A nanobody against guanylate kinase

The target was a eukaryotic guanylate kinase: MPVISKYDTKDYPPLILCGPSGVGKSSLIKRMMEDFPNSFGFSVSHTTRAPRGQEVNGVEYYFVTREEMEKDIAEGKFIEHAIVHNNIYGTSFESVMKVVENKKICILDIDVQGVQQVMKSGMKAEYVLIKPPSFEELERRLRGRGTDSEESIQVRLRNCKYELEMGEKLNIPHVIVNDNFDKAYEELRRIILPIIQHQNV

The starting nanobody, numbered sequentially like the target, was: QVQLVESGGGLVQAGGTLKLSCAASGSTEELNIYAWYRQAPGKQRELVASILYNVITKYADSVKGRFTISKDNAENTLYLRMNSLKPEDTAVYYCKAVERQGYPEDEYWGQGTQVTVSS

Predicted complex (target, then binder):
Amino acid sequence: MPVISKYDTKDYPPLILCGPSGVGKSSLIKRMMEDFPNSFGFSVSHTTRAPRGQEVNGVEYYFVTREEMEKDIAEGKFIEHAIVHNNIYGTSFESVMKVVENKKICILDIDVQGVQQVMKSGMKAEYVLIKPPSFEELERRLRGRGTDSEESIQVRLRNCKYELEMGEKLNIPHVIVNDNFDKAYEELRRIILPIIQHQNV
Amino acid sequence: QVQLVESGGGLVQAGGTLKLSCAASGSTEELNIYAWYRQAPGKQRELVASILYNVITKYADSVKGRFTISKDNAENTLYLRMNSLKPEDTAVYYCKAVERQGYPEDEYWGQGTQVTVSS
Repeated sequence: MPVISKYDTKDYPPLILCGPSGVGKSSLIKRMMEDFPNSFGFSVSHTTRAPRGQEVNGVEYYFVTREEMEKDIAEGKFIEHAIVHNNIYGTSFESVMKVVENKKICILDIDVQGVQQVMKSGMKAEYVLIKPPSFEELERRLRGRGTDSEESIQVRLRNCKYELEMGEKLNIPHVIVNDNFDKAYEELRRIILPIIQHQNV
Repeated sequence: QVQLVESGGGLVQAGGTLKLSCAASGSTEELNIYAWYRQAPGKQRELVASILYNVITKYADSVKGRFTISKDNAENTLYLRMNSLKPEDTAVYYCKAVERQGYPEDEYWGQGTQVTVSS
């Protein structure tokens, strides 16, 4: 049985954002953080890599052994994880709950597999898919950002297409098309205001 | 592409104040983490301060209460105001910016600016 059922988000449901790279999620988050500077937080990820220099456990990452992390992954304690250069990185439900315990809405910018994992967990959260006006517009934005190799661009485009297709299949409750930024932001604001107004802050 | 250019370093007496700037240019719309690092001769590069989404700040214990990180989104410039400077703060200071889009993160570094604090 999932340990996730122990995690009650109460009046601080995480805000789960997904959508392809280049769709403008970071800009929307920045604007939201400016308007509500005391309402949101971010979870600290876990990693199996060694800390660098004066990195502090619980600040940059929770630094754990590979054995510990693999065990916790197998026990269903992680929303998502990835292997990069023989190290594991991941977002745990516990790290999200630490943000909730600090009376902040945890912002999770995760891919559609992570969204699916949170949905299956039964954790109360707000789910938002950010979409471009079209795939062609997304491609144009990605190509105009700089001179990545064509190989890198093609990988990014395939990932973006998968994110959009899977995001639609998941029936994410809130869908925002980011064509006009101010309009997209007002849609996001309408989702978060009731949550913030319900709190005792 | 993203370019980061630090300025504002120099020589200052202990107890003094400096303000470092880091101008970011290029495709900066998706950059969501900015940080200052420093490296003294013969030592490892260490985090001094970071700012996430222009709001959430973190500081090394050695600089808490003395240094302030901030970001001006309109000028696209990261700042580090350093008060009550000590000789131990002598280092090359580097600006870092990060585009978080999964693992690993894309990160960008400036060339650094020298800060020297005389006793």

All structures and binding effects were computed rather than measured.

In the first trial, with E30R, Y53F, I56V and Y103G in place, the binder was predicted to bind far more loosely. No reliable pose emerged. Binder Y103 had hydrogen-bonded to target S45, E80 and T91, so removing its side chain was one plausible cause. The starting sequence remained the working design.

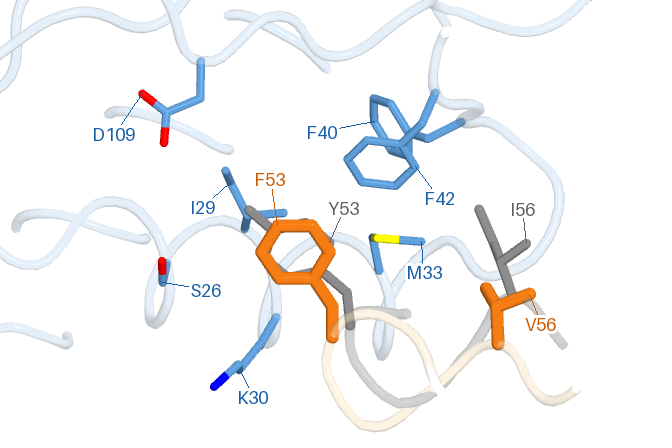
Y53F and I56V are shown near target M33 and F42, with old side chains gray, new ones orange and target residues blue. Here and below, any dashes link polar atoms that lie close in one sampled model; a bond that most other predictions lack is treated as absent in the text.

Per the model, E30M with K58L probably impaired recognition, and both were discarded. Leucine lay against target V59 as lysine had, but methionine gave up the glutamate's hydrogen bond to target S26, suggesting that position 30 needed a polar partner for this site.

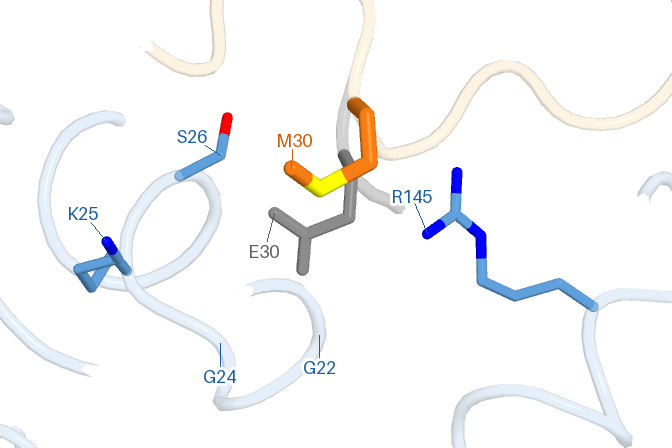
E30M is shown near target S26 and R145.

Versus the working design, E30N with Y53M was predicted to bind worse and was dropped. Asparagine also lost the bond to target S26, hinting that polarity without negative charge was insufficient. Methionine kept the tyrosine's packing against target I29, K30, M33 and F42, but not S26.

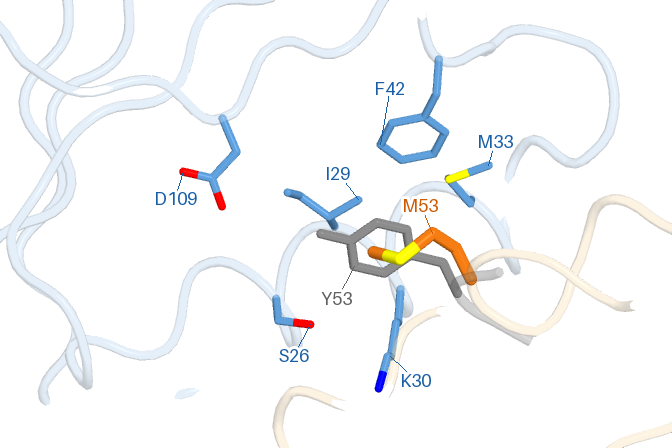
Y53M is shown among target I29, K30, M33 and F42.

E30D with K58Y was expected to strengthen the complex, and both entered the working design. Aspartate exchanged the bond to target S26 for one to the backbone of target G22 and a salt bridge with target R145. The shorter acid probably fitted this loop better, although tyrosine, still against target V59, may have contributed.

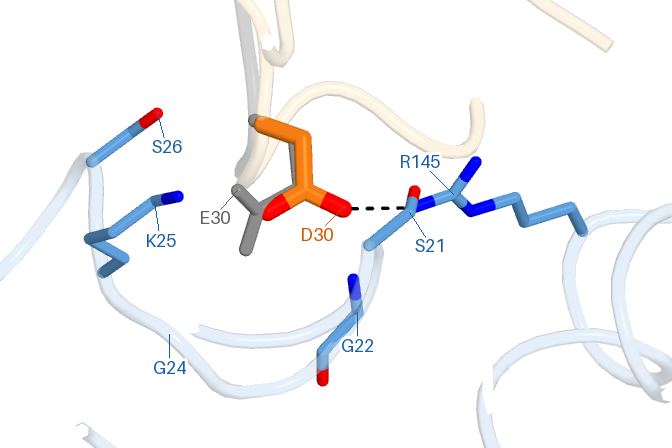
E30D is shown near target G22, S26 and R145.

Once E99D and P104R were introduced, the binder was predicted to bind more tightly, and both were kept. Proline had only grazed target V84, whereas arginine formed a salt bridge with target D111. That pairing presumably outweighed the loss of the hydrogen bond between binder E99 and target S21.

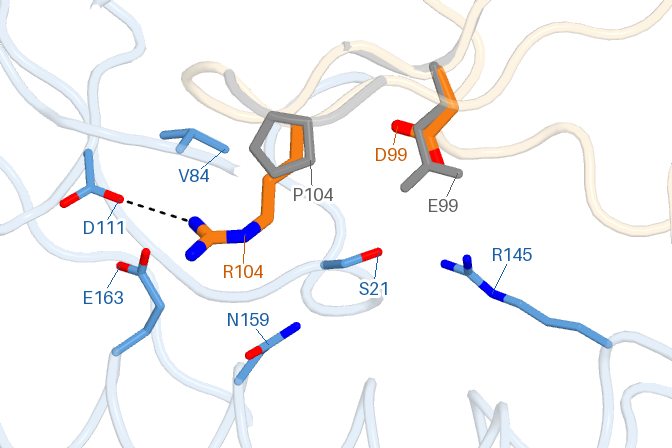
P104R and E99D are shown with target S21, V84 and D111.

In the model, N54L with E105R probably left recognition about the same, and neither was retained. Arginine surrendered the glutamate's salt bridges to target R49 and R52, while leucine gained packing against target K30 and E34. Gain and loss may have offset each other, helped by removal of a like-charge approach to target E55.

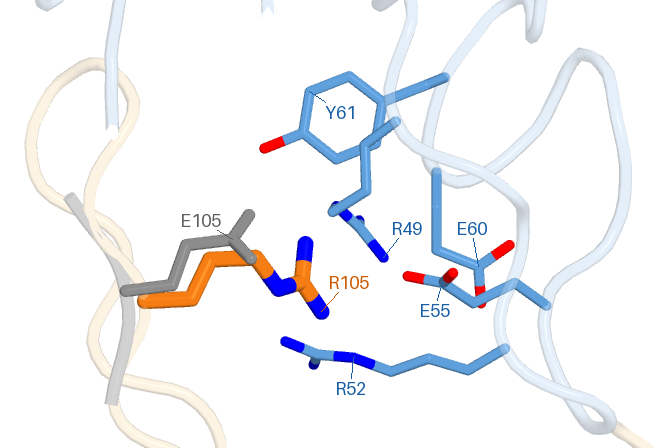
E105R is shown near target R49, R52, E55 and Y61.

Compared with the working design, D30T with E105Y was predicted to bind far worse and was rejected. There was no dependable pose to inspect, but the pair removed two acids that had engaged target R145, R49 and R52, a likely source of the loss.

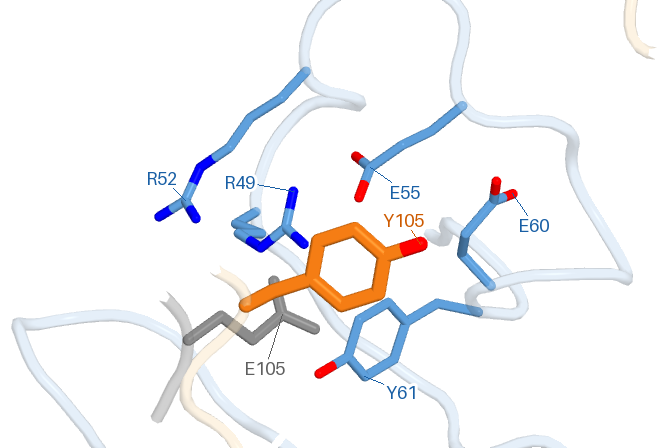
E105Y is shown beside target R49, R52 and Y61.

T28Y with N32H was expected to leave the complex essentially unchanged, and the working design stood. Histidine added a hydrogen bond to target S26, while tyrosine found no steady partner. A new hydrogen bond may merely repay the cost of displacing water.

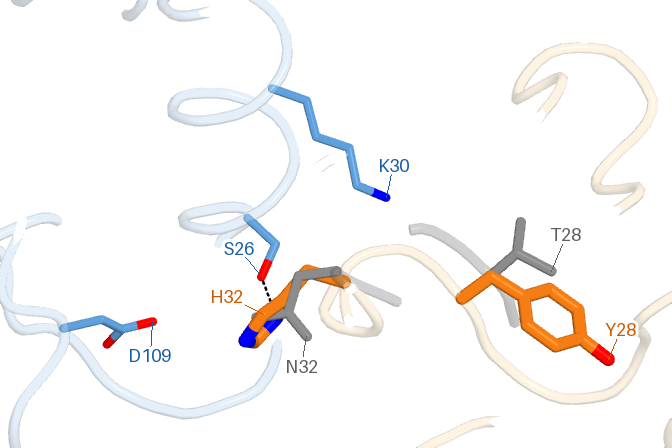
T28Y and N32H are shown with target S26 and K30.

With Y58K and Y103N installed, the binder was predicted to bind more loosely, so neither was kept. Binder Y103 had hydrogen-bonded to target E80 and T91 and rested against their strands, whereas asparagine retained only packing with target Y89. Lysine scarcely reached target V59. Either lost ring could have mattered.

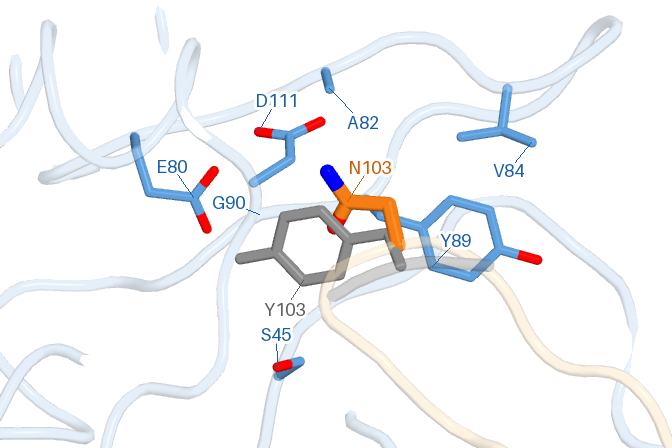
Y103N is shown among target E80, A82 and Y89.

According to the model, L31Q, Y53T, R100Y and E105Q together probably impaired recognition severely, and all were discarded. No trustworthy pose resulted. The mutations removed the ring lying against the target helix at S26, I29 and K30, along with two charged side chains bonded to target Y61, but their effects could not be separated.

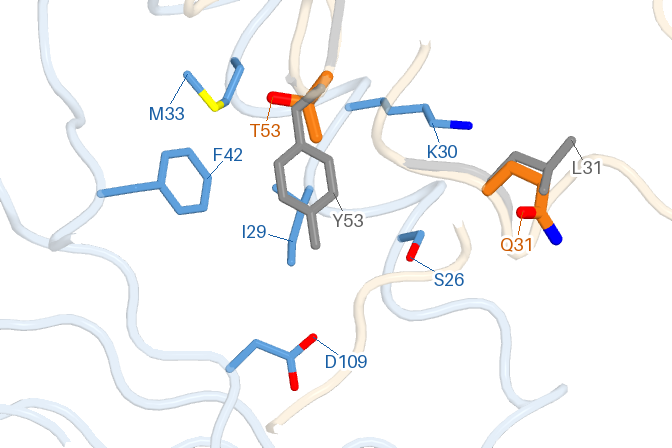
Y53T and L31Q are laid onto the earlier design's pose near target I29, K30 and F42.

Against the working design, the combination of L31F, V55T, Y58W and D106E was predicted to bind better, and it was carried forward. Tryptophan covered target V56 as well as V59, plausibly burying more nonpolar surface. Positions 31 and 55 kept their contacts, while position 106 traded a salt bridge with target R156 for packing. Binder Q1 and V2 also gained backbone hydrogen bonds to target G144 and R145. No single mutation could be credited.

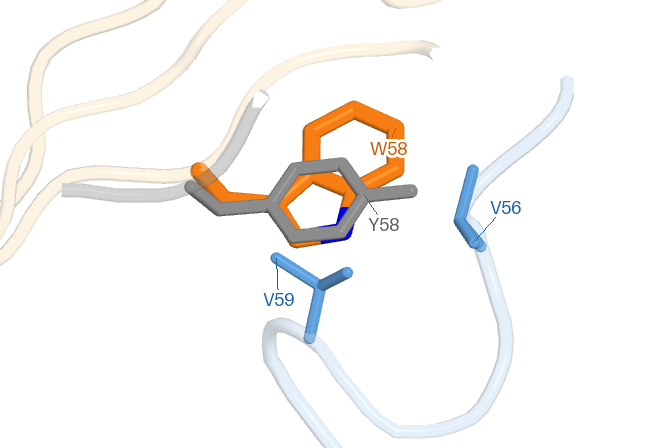
Y58W is shown beside target V56 and V59.

N54H with T55I was expected to weaken the complex and was set aside. Histidine added a hydrogen bond to target K30 and isoleucine reached target E34, so the local contacts did not explain the result. Elsewhere, binder D30 lost its packing against target G24.

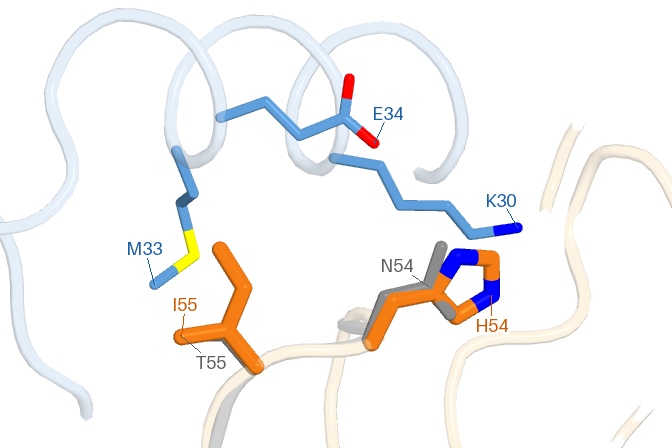
T55I and N54H are shown with target K30, M33 and E34.

Once N32Y and Q101S were made, the modelled binder held the target more loosely, and both were dropped. Tyrosine only brushed target S26. Serine bonded to the backbone of target G19 and S21 but lost the glutamine's bond to target S26. Binder D30 also lost contacts with target G24 and S26, suggesting a disturbed polar network.

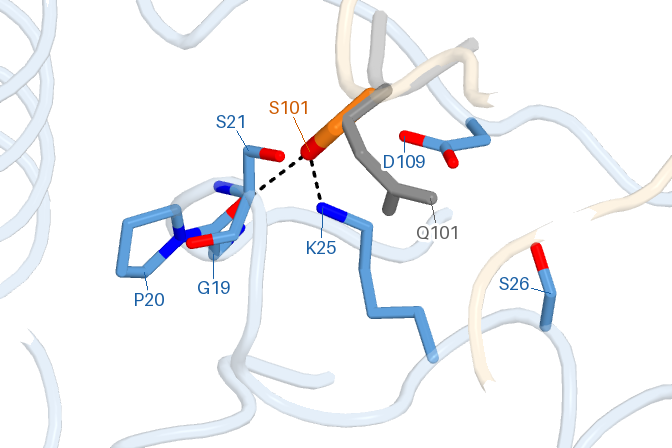
Q101S is shown near target G19, S21, K25 and S26.

Per the model, E29L, D30V, R100Y and Q101G probably impaired recognition greatly, and none was retained. The variant could not be placed with confidence. By this stage, binder D30 had been accepting backbone hydrogen bonds from target G22 through S26 while pairing with target R145. Valine could do neither, and glycine removed the side chain bonded to target K25 and S26, so both were likely contributors.

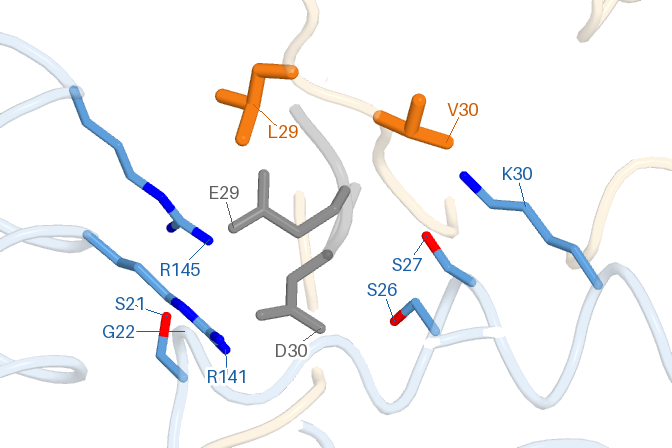
D30V and E29L are laid onto the earlier design's pose near target G22, S26, S27 and R145.

Versus the working design, F31Y with Y103W was computed to bind worse and was rejected. Position 31 kept its backbone bond to target K30. Tryptophan still lay against target V84 and Y89 but lacked the hydrogen bonds to target E80 and T91, suggesting that bulk could not replace the tyrosine hydroxyl.

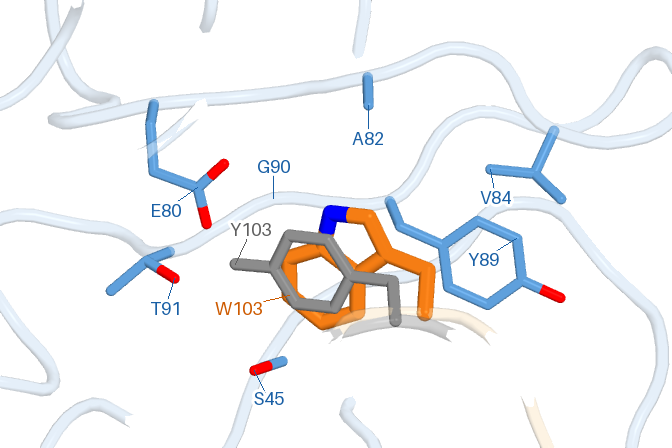
Y103W is shown among target E80, V84, Y89 and T91.

E29G with R100H was expected to weaken the complex, and neither was kept. Glycine preserved the backbone bonds to target S27, while histidine bonded to target Y61 but lost the arginine's bond to the backbone of target E60. Binder D30 lost contacts with target V23 and G24, perhaps because a neighbouring glycine loosened its loop.

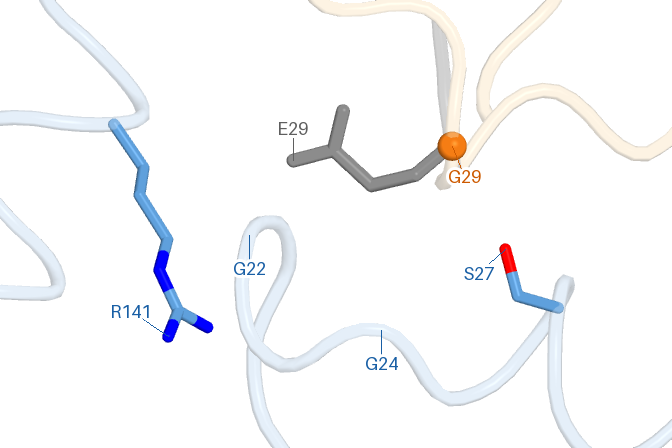
E29G is shown near target G22, G24 and S27.

The best design carried E30D, L31F, V55T, K58W, E99D, P104R and D106E. It had a confidently modelled interface and was predicted to bind far better than the start.

Its sequence was: QVQLVESGGGLVQAGGTLKLSCAASGSTEDFNIYAWYRQAPGKQRELVASILYNTITWYADSVKGRFTISKDNAENTLYLRMNSLKPEDTAVYYCKAVDRQGYREEEYWGQGTQVTVSS

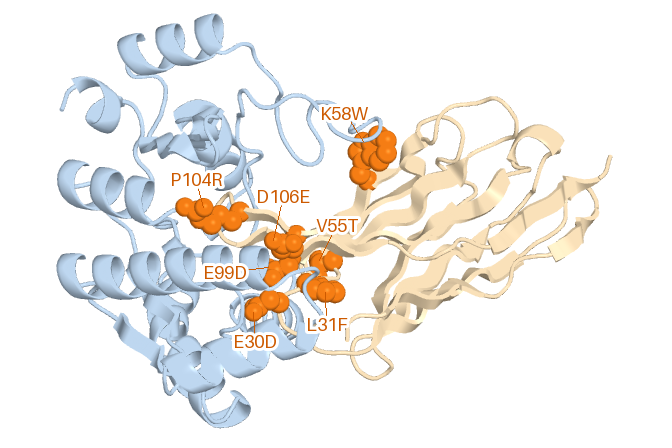
The whole final complex is shown with the target pale blue, the binder pale orange and side chains differing from the start as orange spheres.

The predictions favored a short acid at binder position 30, facing the target backbone from G22 to S26 and pairing with target R145, with binder Q101 bonding alongside. They favored tyrosine at 103, offering both a ring for packing and a hydroxyl for target E80 and T91, and arginine at 104, which ultimately paired with target D111 and E163. Aromatic side chains suited binder position 53, against target I29, K30 and F42, and position 58, over target V56 and V59. Binder R100 and E105 engaged the target surface around Y61, although the acid could be replaced in one pairing.

Because mutations always came in groups, these preferences remained inferences. The predictions argued against neutral or positive residues at binder position 30, shrinking the side chains at 53, 100 or 101, and either shrinking or enlarging the tyrosine at 103. They also disfavored variants that gained contacts elsewhere while loosening the fit of binder D30.